Reading a nanobody interface with a Synechococcus DUF309 protein

The starting design is a 125-residue nanobody that sits against a largely helical surface of its target, a DUF309 domain-containing protein from Synechococcus.

Target sequence: MAACPDVALASALALFAQEDWYACHDALEELWQESPESRRRPLHTLVQVAVAMVHWQQGNRRGATLLWGEAVARLSHCRDELDGVDLVHLNEQGRRWLRFLQASPGGTVPPPPRLCRPAGSEPRKAD

Starting nanobody: AVQLQASGGGFVQPGGSLRLSCAASGFLSKRQAVGWFRQAPGKEREFVSAIGNRGGDTYYADSVKGRFTISRDNSKNTVYLQMNSLRAEDTATYYCAAAESWKDLENDEEPEFYWGQGTQVTVSS

Here is the predicted structure of the unmutated complex.
């Protein structure tokens, strides 16, 4: 079975890729409310990642730490993917962010989180 | 606004236990992420643990995993940190904190972050 996201998920993931964290969390929350339980935990986690990044953008390092901590905890109990999103890879990025946030200020800021396809997935052909 | 009060610190020998409490008014039931940080003298503040408002979802720093347990009591709107097998390096001032999660952003307000007063934990032989 193909792991392509549906249209609503694809839109939310595009906002995530654009680093529009506030709009991303809003779109993901709406999708979460309409989703079956199997999708709700990973979607809730993506909402929390987006909110963690909102805190980070506002200069709230400790708020970002709390939300990333909760997100990483949820990712430890989620399925490995959500419709073509590699949640294990996201968890690895979350652990990197948590190490950074807990370290002394002035360290190298990690790249913004990115959502990647699971191992063995192929990029879609452009048509 | 959330008022947070950390308590339960004290002096304990290595291998001992303490239970810290974080009592809150206002917003703990409103989907705020809640957790604990600590700061030893001359050291950087470090994350200890976080708990989500939907129960069950907990996270721990590697240095405390397996020894500390974060929990919440829904009837008291209180978060706890059970600290077992304490070591000298756990000596620190412990702070509880809360950060707004997703629902508090509906009004386009900046997310809020709240500290409690710290409570001192001293582990010494």
């Amino acid at each position: 079975m193909a792991a392509c996201p549906d249209v609503a998920l694809a839109s939310a993931l595009a906002l995530f890729a654009q680093e529009d964290w506030y709009a991303c969390h809003d779109a993901l929350e709406e999708l979460w409310q309409e989703s079956p339980e199997s999708r709700r935990r990973p979607l809730h986690t993506l909402v929390q990642v987006a909110v963690a990044m909102v805190h980070w953008q506002q200069g709230n390092r400790r708020g970002a730490t709390l939300l990333w901590g909760e997100a990483v905890a949820r990712l430890s109990h989620c399925r490995d993917e959500l419709d073509g999103v590699d949640l294990v890879h996201l968890n690895e990025q979350g652990r990197r962010w948590l190490r950074f946030l807990q370290a002394s200020p002035g360290g190298t800021v990690p790249p913004p989180p990115r959502l990647c396809r699971p191992a063995g997935s192929e990029p879609r052909k452009a048509d | 606004a959330v008022q947070l009060q950390a308590s339960g610190g004290g002096f304990v020998q290595p291998g001992g236990s303490l239970r810290l409490s974080c009592a809150a008014s206002g917003f703990l039931s409103k989907r705020q992420a809640v957790g604990w940080f600590r700061q030893a003298p001359g050291k950087e503040r470090e994350f200890v643990s976080a708990i989500g408002n939907r129960g069950g979802d907990t996270y721990y720093a590697d240095s405390v995993k397996g020894r500390f347990t974060i929990s919440r009591d829904n009837s008291k709107n209180t978060v706890y940190l059970q600290m077992n097998s304490l070591r000298a390096e756990d000596t620190a001032t412990y702070y509880c904190a809360a950060a707004e999660s997703w629902k508090d952003l509906e009004n386009d307000e900046e997310p809020e972050f709240y500290w409690g007063q710290g409570t001192q934990v001293t582990v010494s032989s």

The nanobody's long CDR3 loop stretches from the target's Tyr22 and Trp32 across to its Asn60 and Arg62. In CDR2, Asp57 forms salt bridges with target Arg41 and Arg74, while framework residues Phe37 and Phe47 cover the area around target Thr65 and Leu66. Numbering is sequential along each chain, not by an antibody scheme.

All structures and outcomes here are computed, not measured. Each variant is made from the best design so far, and its mutations are kept only if it ranks higher.

The first variant changes Glu100 to Tyr and Ser101 to Asp in CDR3. Glu100 makes a backbone hydrogen bond with target His55, and Ser101 grazes target Val51 and Leu67. What is the pair likely to do to binding?

Prediction: Likely diminish it. The variant has no reliable pose. A charge beside two hydrophobic residues could be costly, but neither mutation can be singled out.

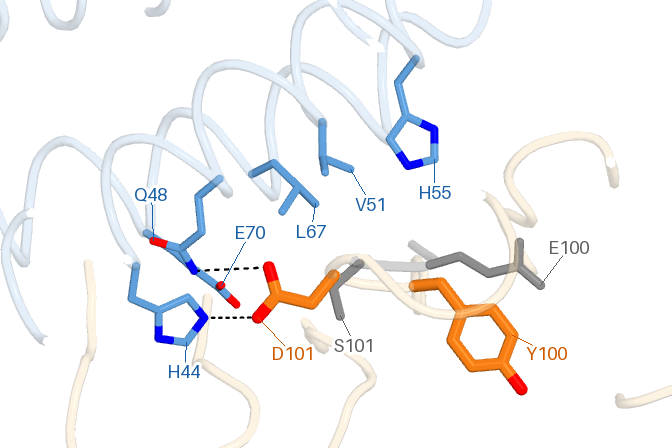
Glu100 to Tyr and Ser101 to Asp near target Val51, His55 and Leu67, with old side chains gray, new ones orange and target residues blue. The close-ups each come from a single predicted structure, whose polar contacts are dashed; only those that persist from model to model count as bonds in the text.

Ala97, at the base of CDR3, lightly touches target Leu66. How does predicted affinity change with Ala97 to Tyr?

Prediction: It falls sharply. No dependable pose emerges, perhaps because a large ring cannot fit where a methyl group sat.

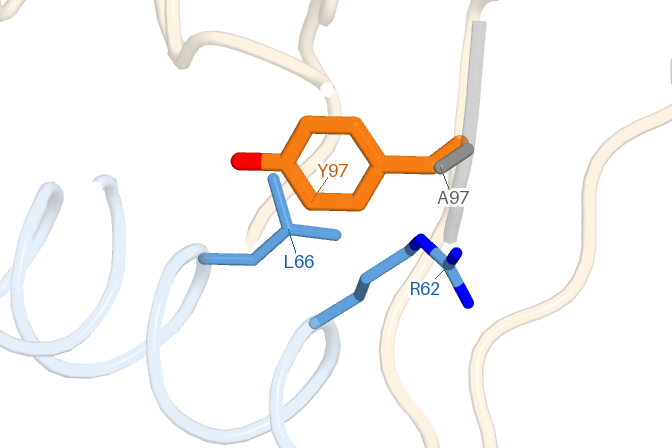
Ala97 to Tyr, laid onto the earlier design's pose, with target Arg62 and Leu66.

Neither Arg31 in CDR1 nor Gly55 in CDR2 keeps a consistent hold on the target. Does changing Arg31 to Asn and Gly55 to Phe weaken the interaction?

Prediction: No, the modelled interaction tightens greatly, and both mutations carry forward. Phe55 lies against target Arg41, His44 and Arg74, while Asn31 has no regular partner in this model. An aromatic ring can stack with the flat groups of arginine and histidine, a plausible source of the gain, though this variant alone cannot divide the credit.

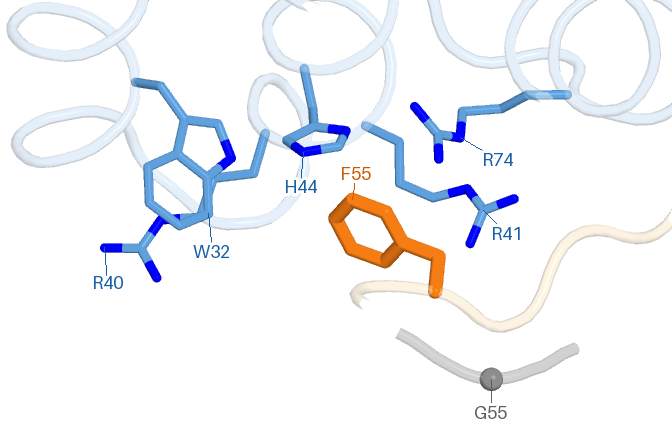
Gly55 to Phe, with the old binder laid onto the new pose, near target Arg41, His44 and Arg74.

Gly52 in CDR2 just reaches target Glu70. What is Gly52 to Asn likely to do to binding?

Prediction: Likely diminish it severely. Asn52 gains a hydrogen bond to Glu70, but binder Arg54 loses target His44, Phe55 loses target Arg41, and Arg45 loses its backbone hydrogen bond with target Arg62. Making room for a side chain here seems to disturb more than the new bond repays.

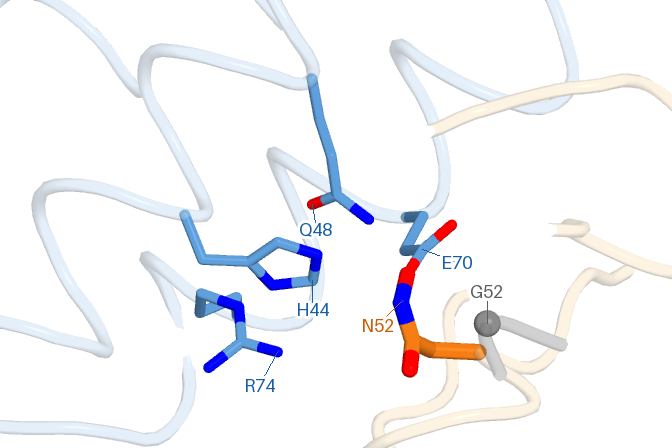
Gly52 to Asn with target His44, Gln48, Glu70 and Arg74.

In the best design so far, CDR3's Trp102 rests against target His25 and Glu29. What happens to predicted affinity with Trp102 to Phe?

Prediction: It rises, and Phe102 joins Asn31 and Phe55 in the best design so far. The new ring touches the same two residues, so the contacts do not explain the gain. The smaller aromatic may simply fit more comfortably against the helix.

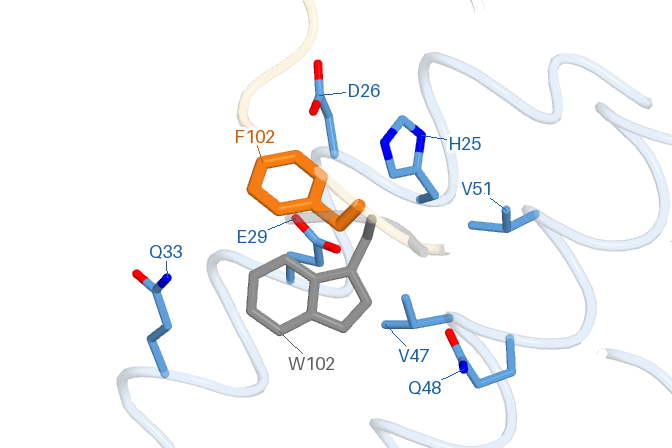
Trp102 to Phe with target residues including His25, Glu29 and Val47.

Val34 in CDR1 makes only glancing contact with target Leu66. Does Val34 to Met weaken the interaction?

Prediction: Yes, it is expected to weaken. Met34 touches Leu66 just as lightly, and binder Glu109 gains a backbone hydrogen bond with target Tyr22. Neither observation accounts for the decline.

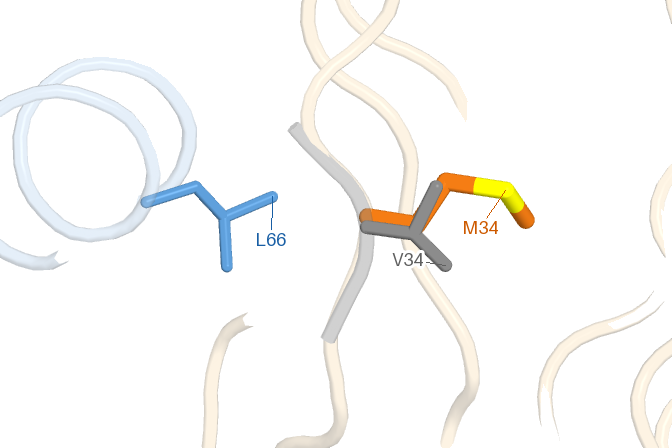
Val34 to Met beside target Leu66.

Binder Phe55 lies against target Arg41, His44 and Arg74, and CDR3's Phe113 covers target Asn60, Arg62 and Gly63. What are Phe55 to Gly and Phe113 to Ala likely to do to binding?

Prediction: Likely diminish it greatly. Neither replacement stays in touch with the target, and binder Phe47 and Ala50 come away from target Leu66. Removing both rings probably uncovers two separate patches, and new contacts from binder Leu105 do not compensate.

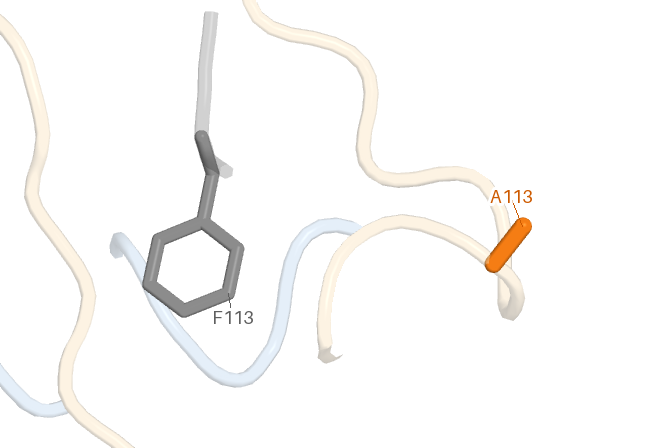
Phe113 to Ala, with the old binder laid onto the new pose and no target residue near enough to draw.

Another variant pairs Ala97 to Leu with Phe113 to Ala. Ala97 grazes target Leu66, close to the Asn60, Arg62 and Gly63 patch under binder Phe113. How does predicted affinity respond?

Prediction: It drops steeply. Leu97 reaches target Arg62 and Leu66, but Ala113 loses the patch and the pose shifts. Added bulk at 97 apparently cannot stand in for the ring, although its own effect is not isolated.

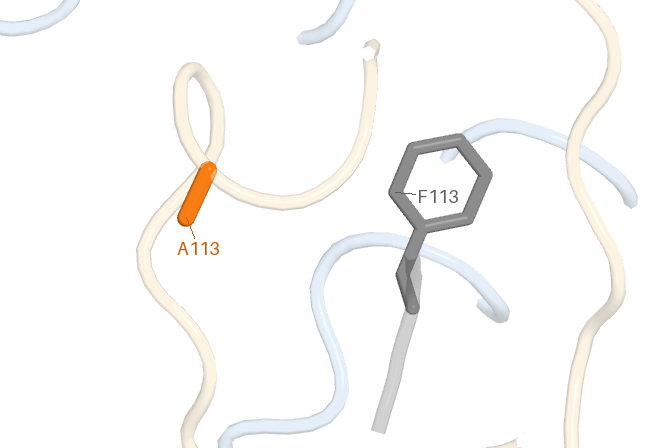
Phe113 to Ala in this pairing, with the old binder laid onto the new pose and no target residue within drawing range.

Binder Phe102 touches target His25 and Glu29, while Phe55 sits by target Arg41, His44 and Arg74. Does combining Phe102 to Arg with Phe55 to Gly weaken the interaction?

Prediction: Yes, the computed interaction is much weaker. Arg102 forms a salt bridge with target Glu29 and meets Trp32, but leaves His25, and Gly55 holds nothing. The new charge pair seems insufficient to offset the missing rings.

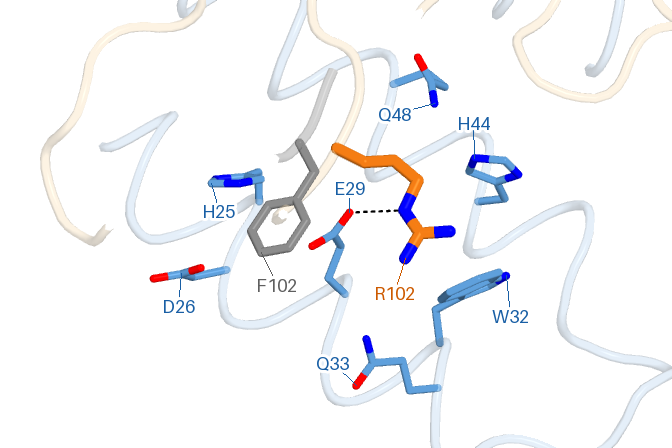
Phe102 to Arg with target residues including His25, Glu29 and Trp32.

What is Phe55 to Gly alone, at the site facing target Arg41, His44 and Arg74, likely to do to binding?

Prediction: Likely diminish it a great deal. Those contacts vanish, and neighboring Arg54 also loses target His44. Because Asn31 is still present, this isolates the ring and suggests that Phe55 supplies much of the earlier gain.

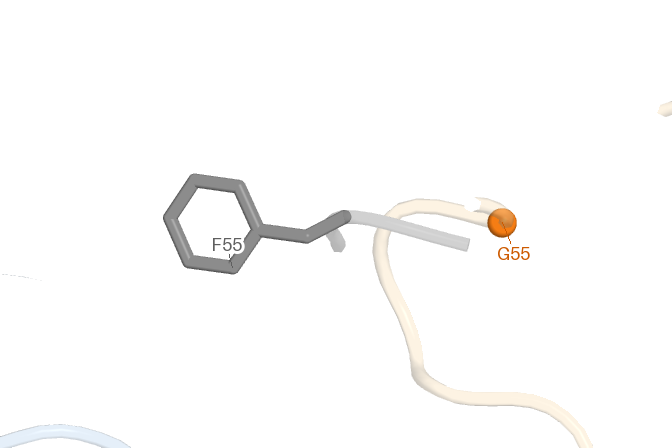
Phe55 to Gly, with the old binder laid onto the new pose and no target residue close enough to show.

Binder Phe113 covers target Asn60, Arg62 and Gly63, where a loop meets a helix. How does predicted affinity change with Phe113 to Ala by itself?

Prediction: It falls a long way, and the nanobody can no longer be placed with confidence. Target Gly63 has no side chain, so it probably offers a shallow surface that a ring can cover and a methyl group cannot reach.

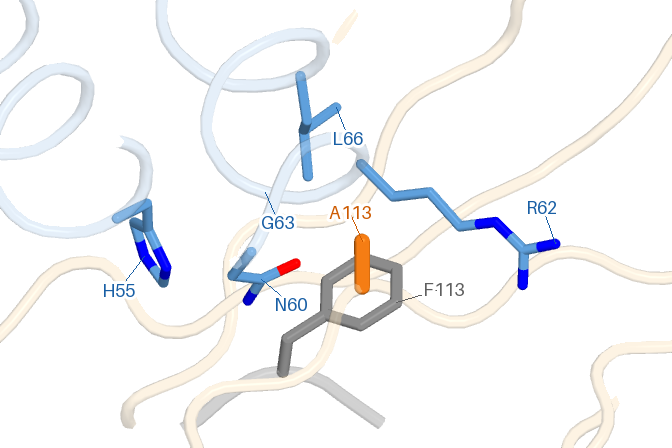
Phe113 to Ala with target His55, Asn60, Arg62, Gly63 and Leu66.

In CDR2, Arg54 lies along target Trp32 and His44, and Asp57 pairs with target Arg41 and Arg74. Does changing Arg54 to Thr and Asp57 to Glu weaken the interaction?

Prediction: Yes, the modelled loss is large. Thr54 keeps His44 but not Trp32. Glu57 keeps the salt bridge to Arg41 and merely touches Arg74. The longer acid may be poorly spaced to engage both arginines, though either mutation could be responsible.

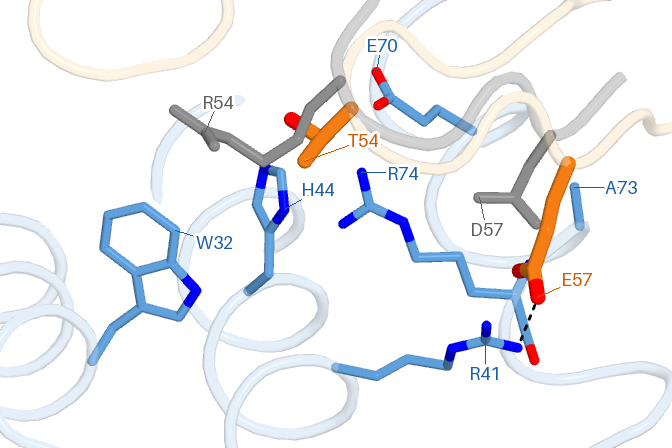
Arg54 to Thr and Asp57 to Glu near target Trp32, Arg41, His44 and Arg74.

Binder Asp57 bridges those two target arginines, whereas Glu106 in CDR3 only brushes target Tyr22. What are Asp57 to Tyr and Glu106 to Val likely to do to binding?

Prediction: Likely diminish it sharply. There is no trustworthy pose to inspect. Tyrosine cannot supply the salt bridges, which makes position 57 the stronger suspect, but Val106 may contribute.

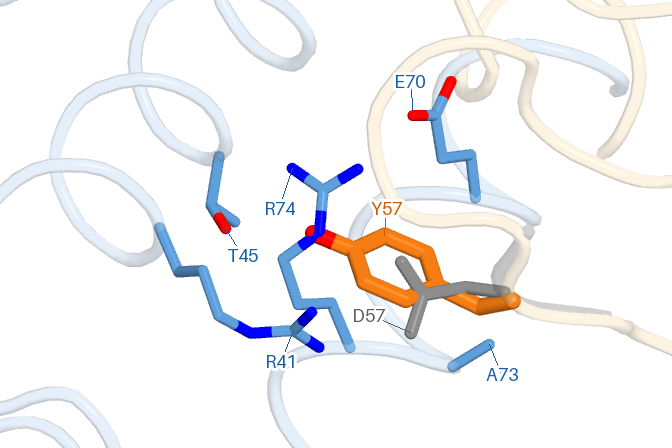
Asp57 to Tyr, laid onto the earlier design's pose, near target Arg41, Glu70 and Arg74.

Thr58 in CDR2 makes faint contact with target Ala73. What happens to predicted affinity with Thr58 to Gly?

Prediction: It falls. The faint contact remains, and binder Asp57 and Tyr59 even gain contacts with target Ala73 and Val72, respectively. The interface offers no clear cause, although glycine may leave this stretch too flexible.

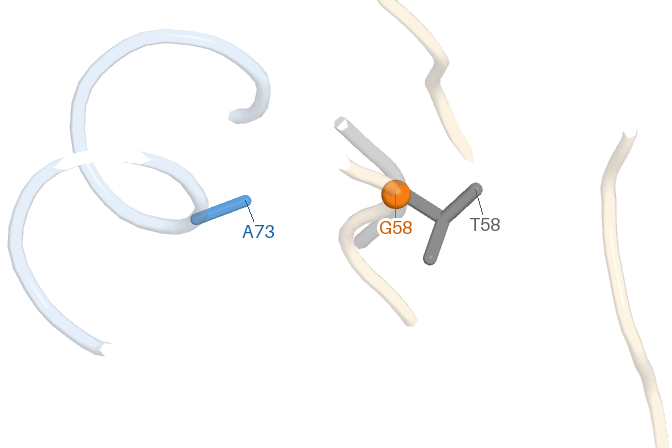
Thr58 to Gly beside target Ala73.

Binder Arg54 meets target Trp32 and His44, and Ser101 skims target His25, Gln48, Val51 and Leu67. Does changing Arg54 to Val and Ser101 to Phe weaken the interaction?

Prediction: Yes, it is expected to be far weaker. Phe101 presses against Gln48, Val51 and Leu67, but Val54 misses Trp32 and binder Pro111 loses target His55. Lost reach at 54, crowding at 101, or both could explain it.

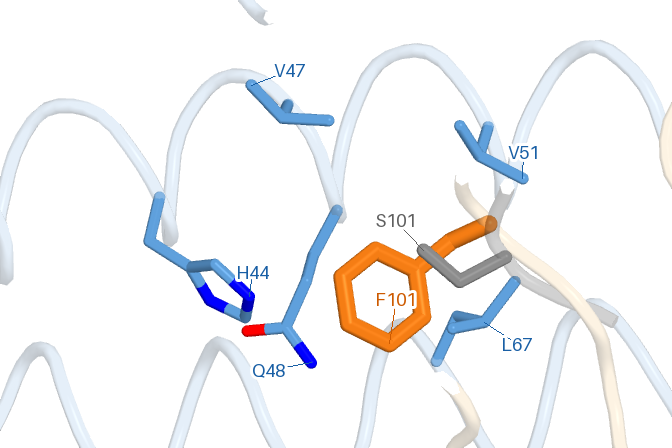
Ser101 to Phe with target residues including Gln48, Val51 and Leu67.

What is Arg54 to Ile, a single mutation facing target Trp32 and His44, likely to do to binding?

Prediction: Likely diminish it greatly. Ile54 retains both partners and little changes elsewhere, so contacts alone do not explain the size of the drop. Like threonine and valine, isoleucine branches next to the backbone and lacks a charge, so arginine's shape or charge may matter.

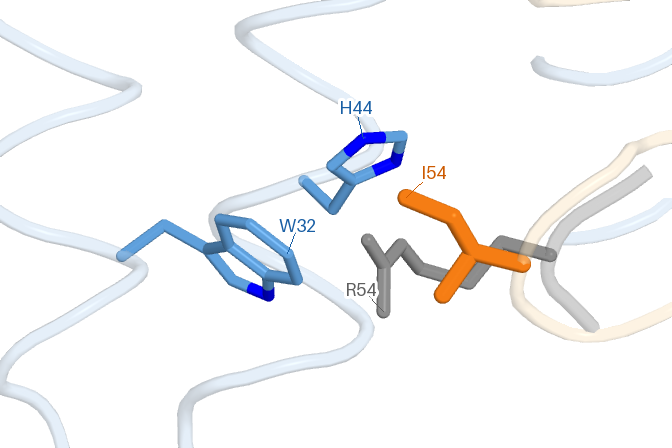
Arg54 to Ile with target Trp32 and His44.

Binder Glu106 sits at the edge of the interface, just touching target Tyr22. How does predicted affinity change with Glu106 to Gln?

Prediction: It falls. Gln106 has no lasting contact, and binder Ala33 loses target Leu67. The charge may help hold CDR3 in shape, but the evidence is thin.

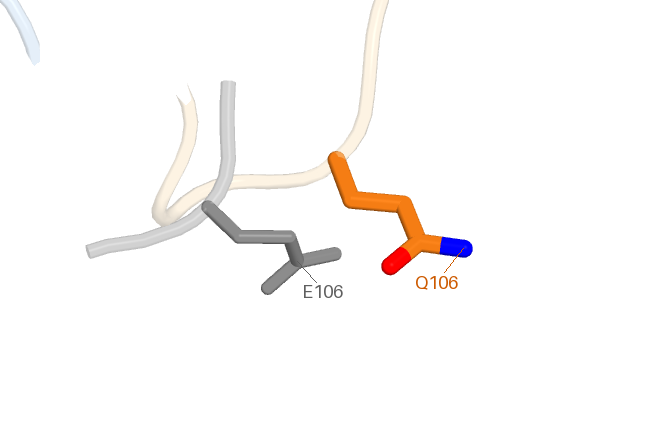
Glu106 to Gln, with the old binder laid onto the new pose and no target residue near enough to draw.

The best design overall carries Arg31 to Asn, Gly55 to Phe and Trp102 to Phe. It ranks far above the start, with a confidently predicted interface. In this model Asn31 also hydrogen bonds to target His44 and makes a backbone hydrogen bond with target Gln48, though no variant tests it alone.

Final nanobody: AVQLQASGGGFVQPGGSLRLSCAASGFLSKNQAVGWFRQAPGKEREFVSAIGNRFGDTYYADSVKGRFTISRDNSKNTVYLQMNSLRAEDTATYYCAAAESFKDLENDEEPEFYWGQGTQVTVSS

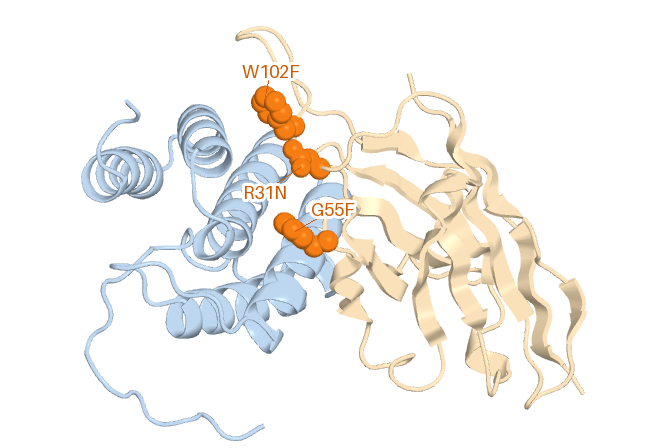
The whole final complex, with the target pale blue, the binder pale orange and side chains that differ from the start as orange spheres.

Against this target, the predictions favor two aromatic anchors on the binder: Phe55 against target Arg41, His44 and Arg74, and Phe113 over target Asn60, Arg62 and Gly63. They also favor a long Arg54 along target Trp32 and His44, and Phe over Trp at 102, beside target His25 and Glu29. A short acid at 57 appears to suit target Arg41 and Arg74, though that evidence comes from paired mutations.

The predictions disfavor removing either anchor, putting a branched residue at 54, or adding bulk at binder Gly52 and Ala97. Binder Val34, Thr58 and Glu106 also outperform their replacements despite their slight contacts. A new hydrogen bond or salt bridge is no assurance of better predicted binding when established contacts are lost along with it.